Target, a STAS domain-containing protein from Acidobacteriota (possibly one domain of a longer chain): MILQFTKRQIEPGMTSLEIRGSIHCGPECARLERQVEELIGISETRVILDMAGVTHMDSAAIGSLVRCLVKLKKAGGGLRMACAQPMVDYCLKITKLDKMLPNYGSVGEAAMGFSAAGTAQA
Starting binder, a nanobody: QVQLVESGGGLVQAGGSLRLSCAASGFISDRSATGWYRQAPGKEREFVAAISSRDGRTYYADSVKGRFTISRDNAKNTVYLQMNSLKPEDTAVYYCAVATPYSSSGPYYKFYWGQGTQVTVSS

Numbering was sequential along each chain. The site on the target combined a helix carrying Val107, Gly108, Glu109 and Ala111, strands carrying Arg8, Gln9, Ile10, Glu11, Met14, Glu18 and Asp50, and loops including Tyr104, Ser106, Met112 and Gly113. It therefore offered a greasy patch with charged groups around it.

In the starting design, binder Phe111 in CDR3 lay against target Ile10, Glu11, Met14, Ala111 and Met112, with binder Tyr109 beside it on Ile10, Val107 and Gly108. Binder Tyr59 and Ser52 in CDR2 both hydrogen-bonded to target Glu109, while binder Asp55 put a like charge close to that same acid. Binder Tyr37 and Phe47, from the framework, covered target Met112. Every structure and every binding change described here was computed by a model judging predicted interfaces; nothing was measured.

The first mutant, R31F/R57P/Y108G/F111V, came out far behind in the prediction, and the starting design remained the working design. Binder Arg31 and Arg57 had only grazed the target, Tyr108 had lain on target Arg8, and Phe111 had filled the greasy patch. The model found no dependable placement for the mutant. Losing two aromatic side chains at once probably cost contact area, but the four mutations can't be separated.

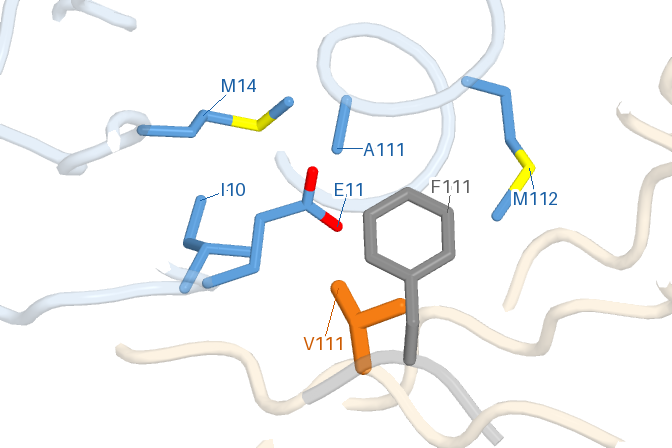
Close-up of F111V, with the old side chain in gray, the new one in orange and target residues Ile10, Glu11, Met14, Ala111 and Met112 in blue. In every panel, a dashed line is a polar contact in that particular model; some don't hold up in repeat predictions, and the text doesn't count them.

The next mutant carried F111Y alone. Its computed binding went down by a large margin, so it was not kept. Phe111 sat in CDR3 against target Ile10, Met14, Ala111 and Met112, with Glu11 alongside, and with tyrosine there the predicted pose could no longer be trusted. The two side chains differ only by a hydroxyl, so the likely problem was a polar group placed among mostly greasy neighbors.

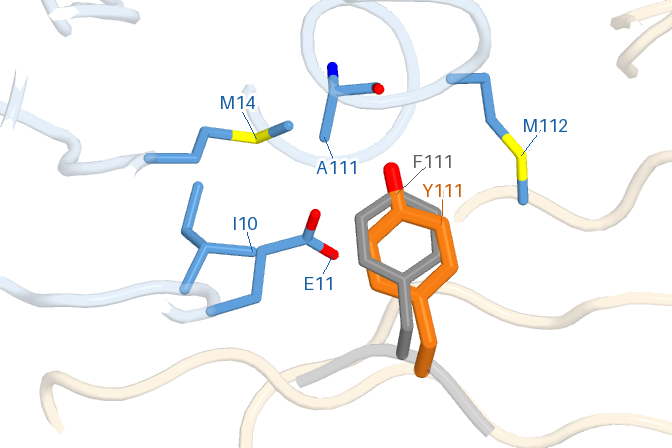
Close-up of F111Y, with target residues Ile10, Glu11, Met14, Ala111 and Met112.

R31E/S52D/Y59K/Y109D followed, and it fell far behind in the prediction; the working design was unchanged. Binder Ser52 and Tyr59 had both hydrogen-bonded to target Glu109, and binder Tyr109 had covered target Ile10, Val107 and Gly108. No reliable arrangement came back for the mutant. An aspartate at 52 would probably have been repelled by Glu109, though the blame can't be assigned to any one of the four.

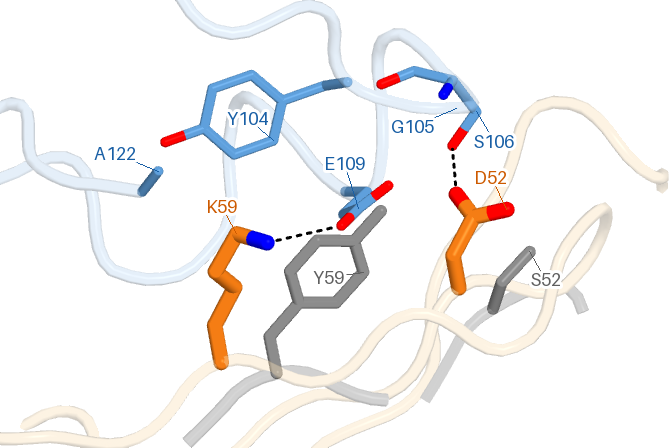
Close-up of S52D and Y59K, with target residues Tyr104, Gly105, Ser106, Glu109 and Ala122.

With S32T, computed binding stayed about level, and the mutation was not carried forward. Binder Ser32, in CDR1, had made only glancing contact with target Ser106, and the threonine held no lasting contact at all. A side chain at the margin of the interface had little to lose, which fits the flat result.

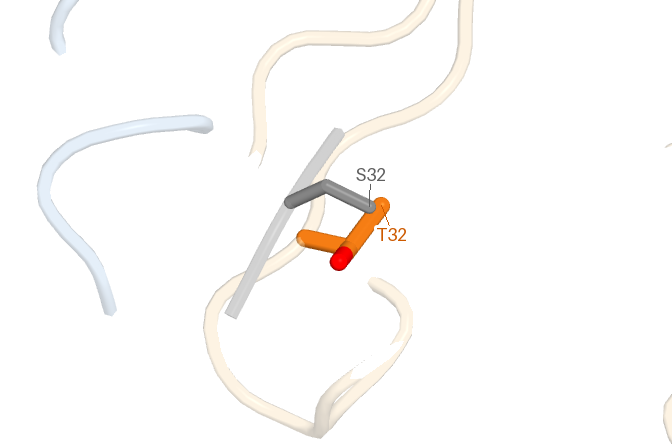
Close-up of S32T, where no target residue is close enough to be drawn.

A99V came out ahead in the prediction and became the working design. Binder Ala99, in CDR3, had touched only target Gly108; Val99 kept that contact and added target Ala111 and Met112. Binder Phe111 gave up its own contact with Met112 in the exchange. The gain probably came from a somewhat larger greasy side chain covering more of a greasy surface.

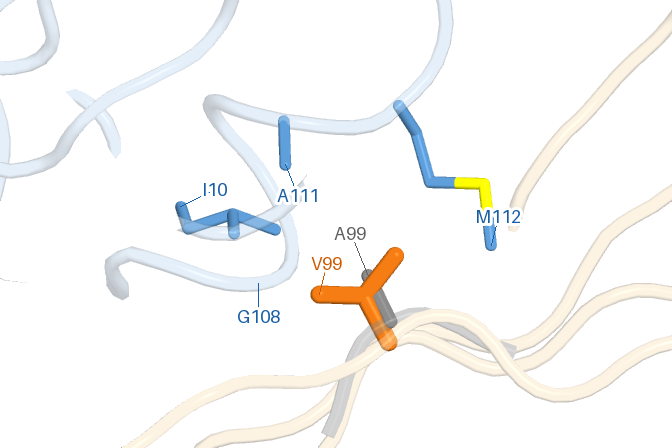
Close-up of A99V, with target residues Ile10, Gly108, Ala111 and Met112.

Built on that, S32H/S52T/V98Y/V99L came out far behind in the prediction, and Val99 stayed. Binder Ser52 had been bonded to target Glu109, Val99 had just gained its three contacts, and Val98 had come near target Met112 without settling on it. The model could not place this mutant with confidence. All four new side chains were larger than the old ones, so crowding is a fair guess, but no single mutation can be singled out.

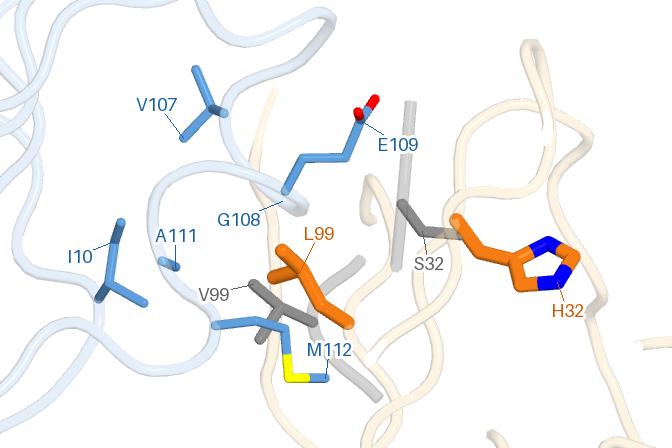
Close-up of V99L and S32H, laid onto the earlier design's pose, with target residues Ile10, Val107, Gly108, Glu109, Ala111 and Met112.

For R31L/S32K/Y108V/F111I, computed binding again dropped a long way, and the working design held. In that design binder Arg31 formed a salt bridge with target Asp50, and its backbone hydrogen-bonded to target Ser106; Leu31 only brushed Ser106. Val108 still lay on target Arg8, but Ile111 kept just Glu11 of Phe111's four partners. The lost charge pair and the lost aromatic bulk may both have counted, in proportions this mutant can't show.

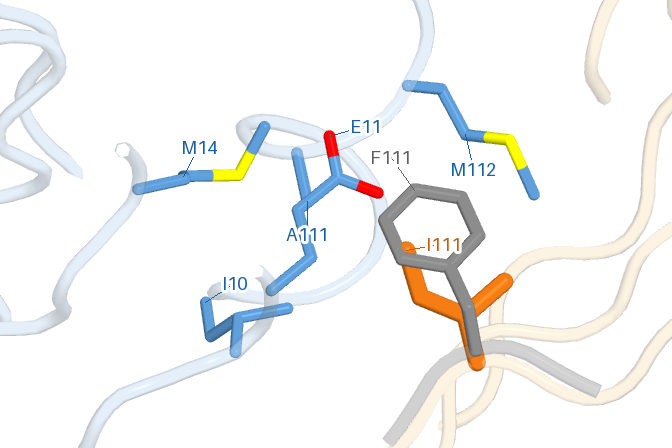
Close-up of F111I, with target residues Ile10, Glu11, Met14, Ala111 and Met112.

The mutant S32H/A33H/A97N/V99F ended far behind in the prediction as well, leaving the working design as it was. Binder Ala33, in CDR1, had fitted against target Glu109 and Met112, and Val99 against target Gly108, Ala111 and Met112. No trustworthy pose emerged. Histidine and phenylalanine are much bulkier than the alanine and valine they replaced, so there may not have been room, though the mutations were never tried apart.

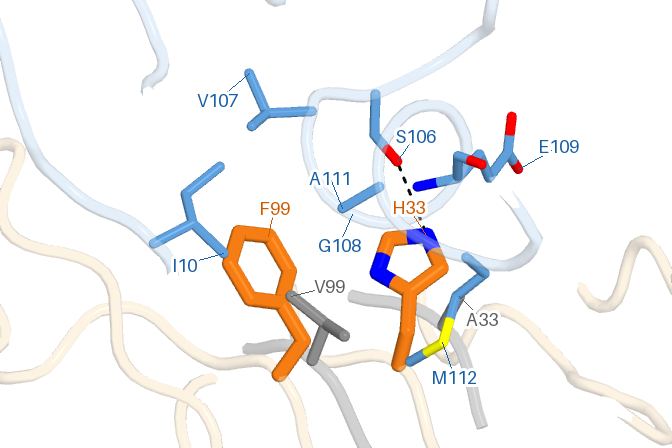
Close-up of V99F and A33H, with target residues Ile10, Ser106, Val107, Gly108, Glu109, Ala111 and Met112.

R31W/G35E/P107V/Y109I was next, and its computed binding went down sharply; nothing was kept. It removed binder Arg31's salt bridge to target Asp50 and replaced Tyr109, which had covered target Ile10 and Val107. It also put a glutamate at 35, where a glycine had sat close to target Met112. The model lost confidence in the pose. A charge facing a greasy methionine is one plausible cause among several.

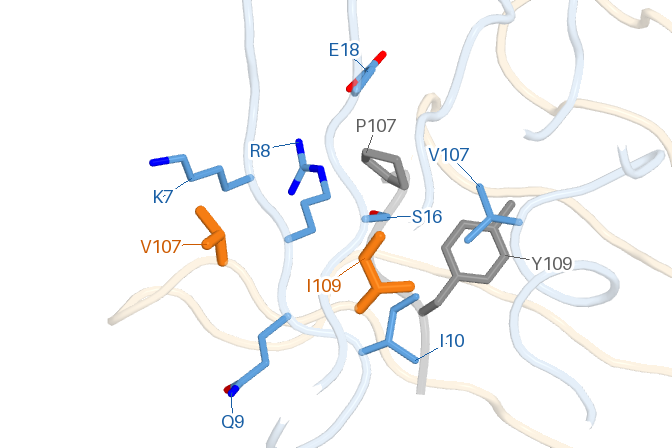
Close-up of Y109I and P107V, with target residues Lys7, Arg8, Gln9, Ile10, Ser16, Glu18 and Val107.

R57K/Y59F/P107F/Y109H came out roughly even with the working design, which was retained. Phe59 still covered target Tyr104 and Glu109 but lost the hydrogen bond to Glu109. Phe107 reached target Glu18 as well as Arg8, and His109 kept target Ile10 and Val107. Elsewhere, binder Arg54 formed a salt bridge with Glu109. That new charge pair may have offset the lost hydrogen bond, leaving the sum near zero.

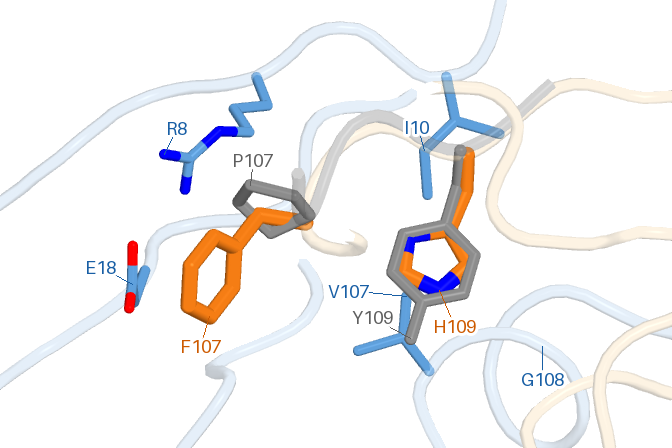
Close-up of Y109H and P107F, with target residues Arg8, Ile10, Glu18, Val107 and Gly108.

Y108T, tried alone, left computed binding about where it was, and the working design kept its tyrosine. Binder Tyr108, in CDR3, had lain against target Arg8; the smaller threonine only skimmed Arg8 and Gln9. The tyrosine's extra surface was apparently worth little here.

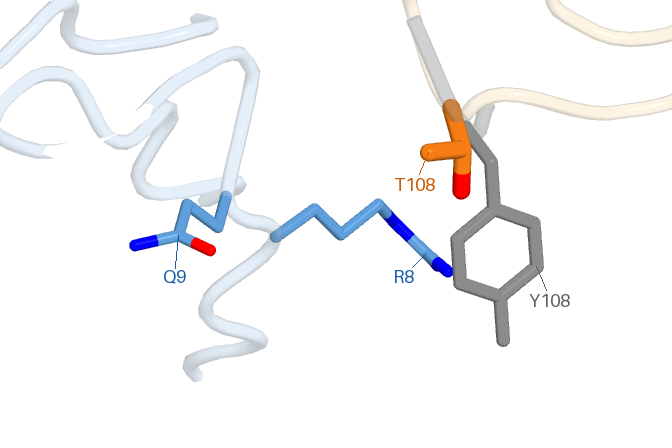
Close-up of Y108T, with target residues Arg8 and Gln9.

The mutant R31G/S52A/P107R/Y108T came out ahead in the prediction and became the new working design. Gly31 lost the salt bridge to target Asp50 but kept the backbone hydrogen bond to target Ser106 and added a backbone one with Gly108. Arg107 took over the pairing with Asp50 while still lying on target Arg8, and Thr108 now hydrogen-bonded to Arg8. Ala52 kept contact with target Glu109 without the hydrogen bond. Position 107 may simply have been a better place for the positive charge, but four mutations arrived together.

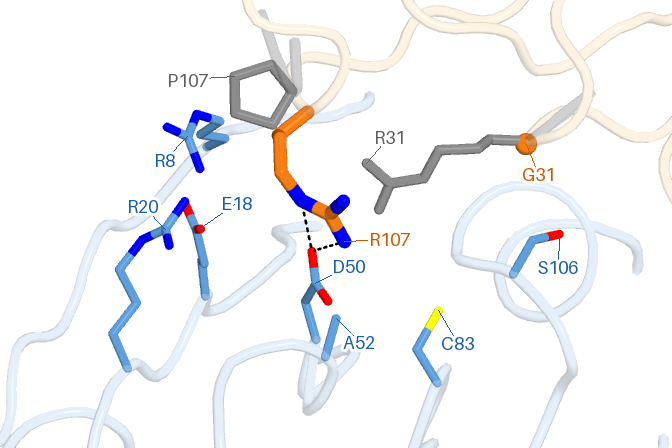
Close-up of P107R and R31G, with target residues Arg8, Glu18, Arg20, Asp50, Ala52, Cys83 and Ser106.

T34M made no real difference to computed binding, and Thr34 stayed. This CDR1 residue of the binder had just reached target Met112, and the methionine touched it no more firmly. The longer greasy side chain brought no added contact, which agrees with the flat outcome.

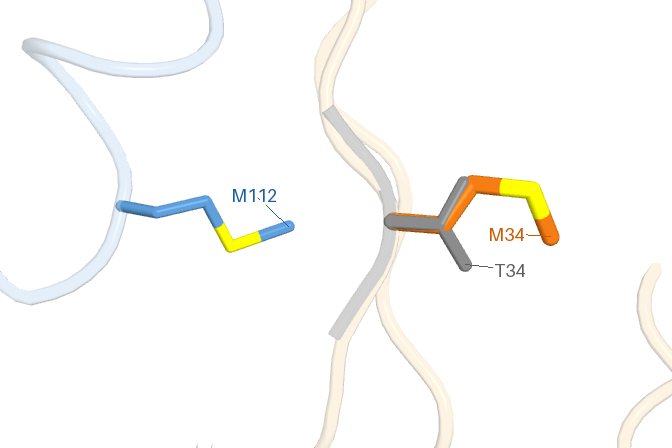
Close-up of T34M, with target residue Met112.

With R57T/Y59K/A97L/Y109P, the mutant dropped far behind in the prediction and was set aside. Binder Tyr59 had covered target Tyr104 and Glu109 and hydrogen-bonded to Glu109, while Tyr109 had covered Ile10, Val107 and Gly108. The model offered no pose worth relying on. Two aromatic side chains were lost together, a likely cost, but their shares can't be told apart from the rest.

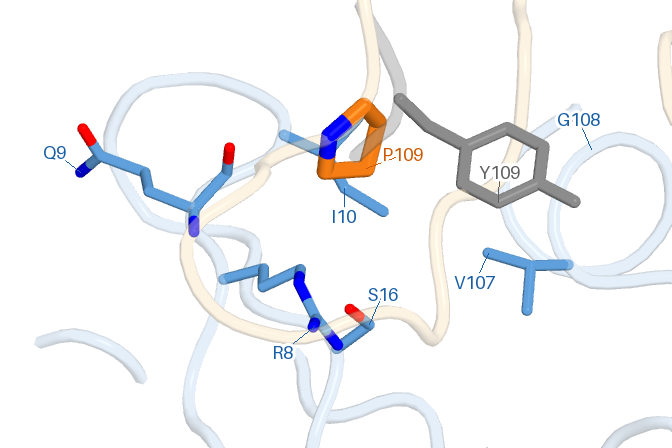
Close-up of Y109P, laid onto the earlier design's pose, with target residues Arg8, Gln9, Ile10, Ser16, Val107 and Gly108.

R107L tested one position by itself, and it came out plainly behind in the prediction, so Arg107 was kept. Leu107 still lay against target Arg8 but could not form the salt bridge with target Asp50. Since nothing else was mutated, the drop most likely reflects the lost charge pair.

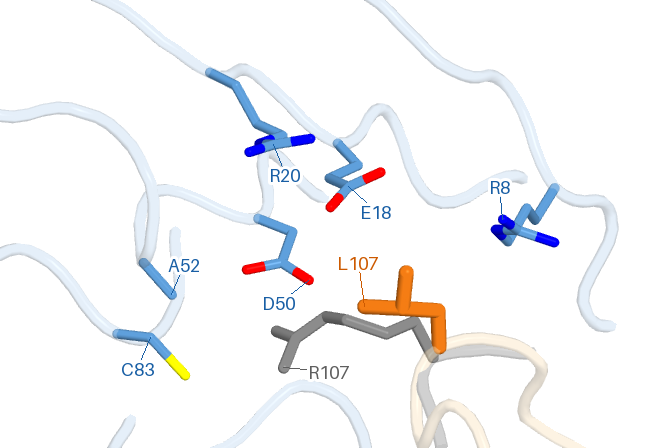
Close-up of R107L, with target residues Arg8, Glu18, Arg20, Asp50, Ala52 and Cys83.

S32A/R54S/D55S/G106S put computed binding up, and all four mutations entered the working design. Ala32 grazed target Ser106 and Gly108 much as Ser32 had, Ser54 lost a faint contact with Gly105, and residue 106 touched nothing before or after. Ser55 removed the negative charge that had sat near target Glu109. Binder Lys110, itself unchanged, gained a side-chain hydrogen bond to the backbone of target Gln9. Relief of the repulsion at Glu109 is a reasonable explanation, though not an isolated one.

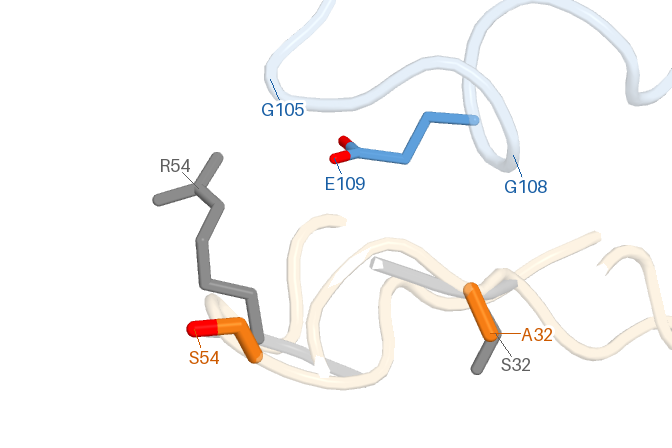
Close-up of S32A and R54S, with target residues Gly105, Gly108 and Glu109.

The mutant S55P/Y59V/R107S/F111L came out far behind in the prediction, and the working design stood. Val59 lost all steady contact with target Tyr104 and Glu109. Ser107 still met target Arg8 but gave up salt bridges that now reached both Glu18 and Asp50. Leu111 kept only Glu11. Binder Arg57 did pair with Glu109, evidently too little to make up for losing two aromatics and a charge.

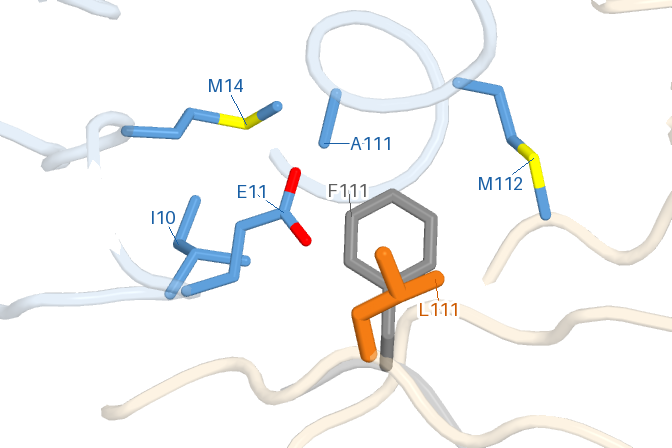
Close-up of F111L, with target residues Ile10, Glu11, Met14, Ala111 and Met112.

S104R left computed binding essentially unchanged and was not adopted. Binder residue 104 is in CDR3, but neither the serine nor the arginine held any steady contact with the target, so there was little for the mutation to alter.

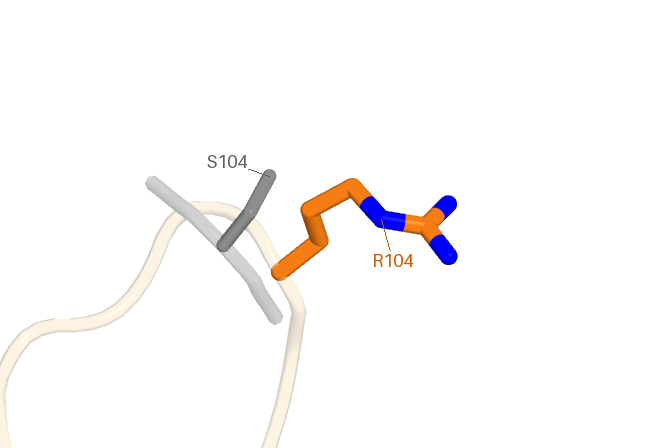
Close-up of S104R, where no target residue is close enough to be drawn.

The best design overall was therefore the one completed by S32A/R54S/D55S/G106S, which also carried A99V and R31G/S52A/P107R/Y108T. It was predicted to bind far better than the starting design, with a confidently modelled interface.

Final design: QVQLVESGGGLVQAGGSLRLSCAASGFISDGAATGWYRQAPGKEREFVAAIASSSGRTYYADSVKGRFTISRDNAKNTVYLQMNSLKPEDTAVYYCAVVTPYSSSSRTYKFYWGQGTQVTVSS

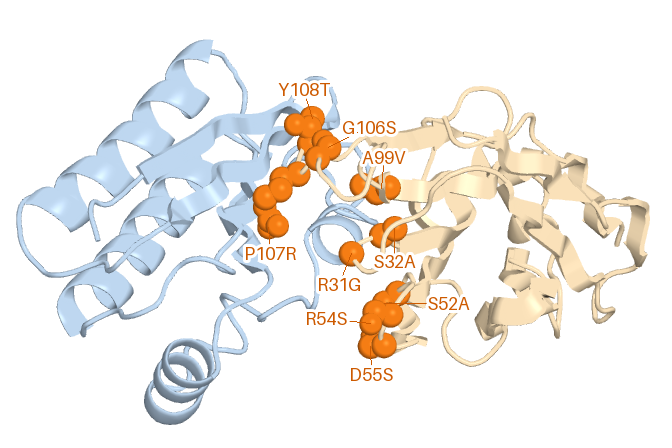
The whole final complex, with the target in pale blue, the binder in pale orange and the side chains that differ from the start as orange spheres.

The predictions favor a binder that covers this target's greasy patch closely and places its charges with care. Phe111 is the clearest anchor, against target Ile10, Met14 and Ala111: tyrosine alone was heavily penalized, and valine, isoleucine and leucine appeared only in mutants that fell far behind. Position 99 favors a mid-sized greasy side chain. Valine beat alanine, while leucine and phenylalanine failed only in company, so their own effects remain uncertain.

Position 107 favors arginine, which can pair with target Asp50 and Glu18; leucine there was worse by itself. At 59 and 109 the predictions lean toward aromatic side chains. Phenylalanine at 59 and histidine at 109 were tolerated together, whereas lysine or valine at 59, and aspartate, isoleucine or proline at 109, occurred only in mutants that did far worse. Position 108 can be threonine or tyrosine with little difference.

Near target Glu109, added negative charge looks best avoided, on suggestive rather than isolated evidence from positions 52 and 55. Small residues served at 33 and 35, where larger ones appeared only in failed combinations. Single mutations at 32, 34 and 104 barely mattered, so the predictions give little reason to look for gains there. Tyr37, Phe47 and Ala50 of the binder also touch target Met112, but they were never varied, so their importance is still an open question.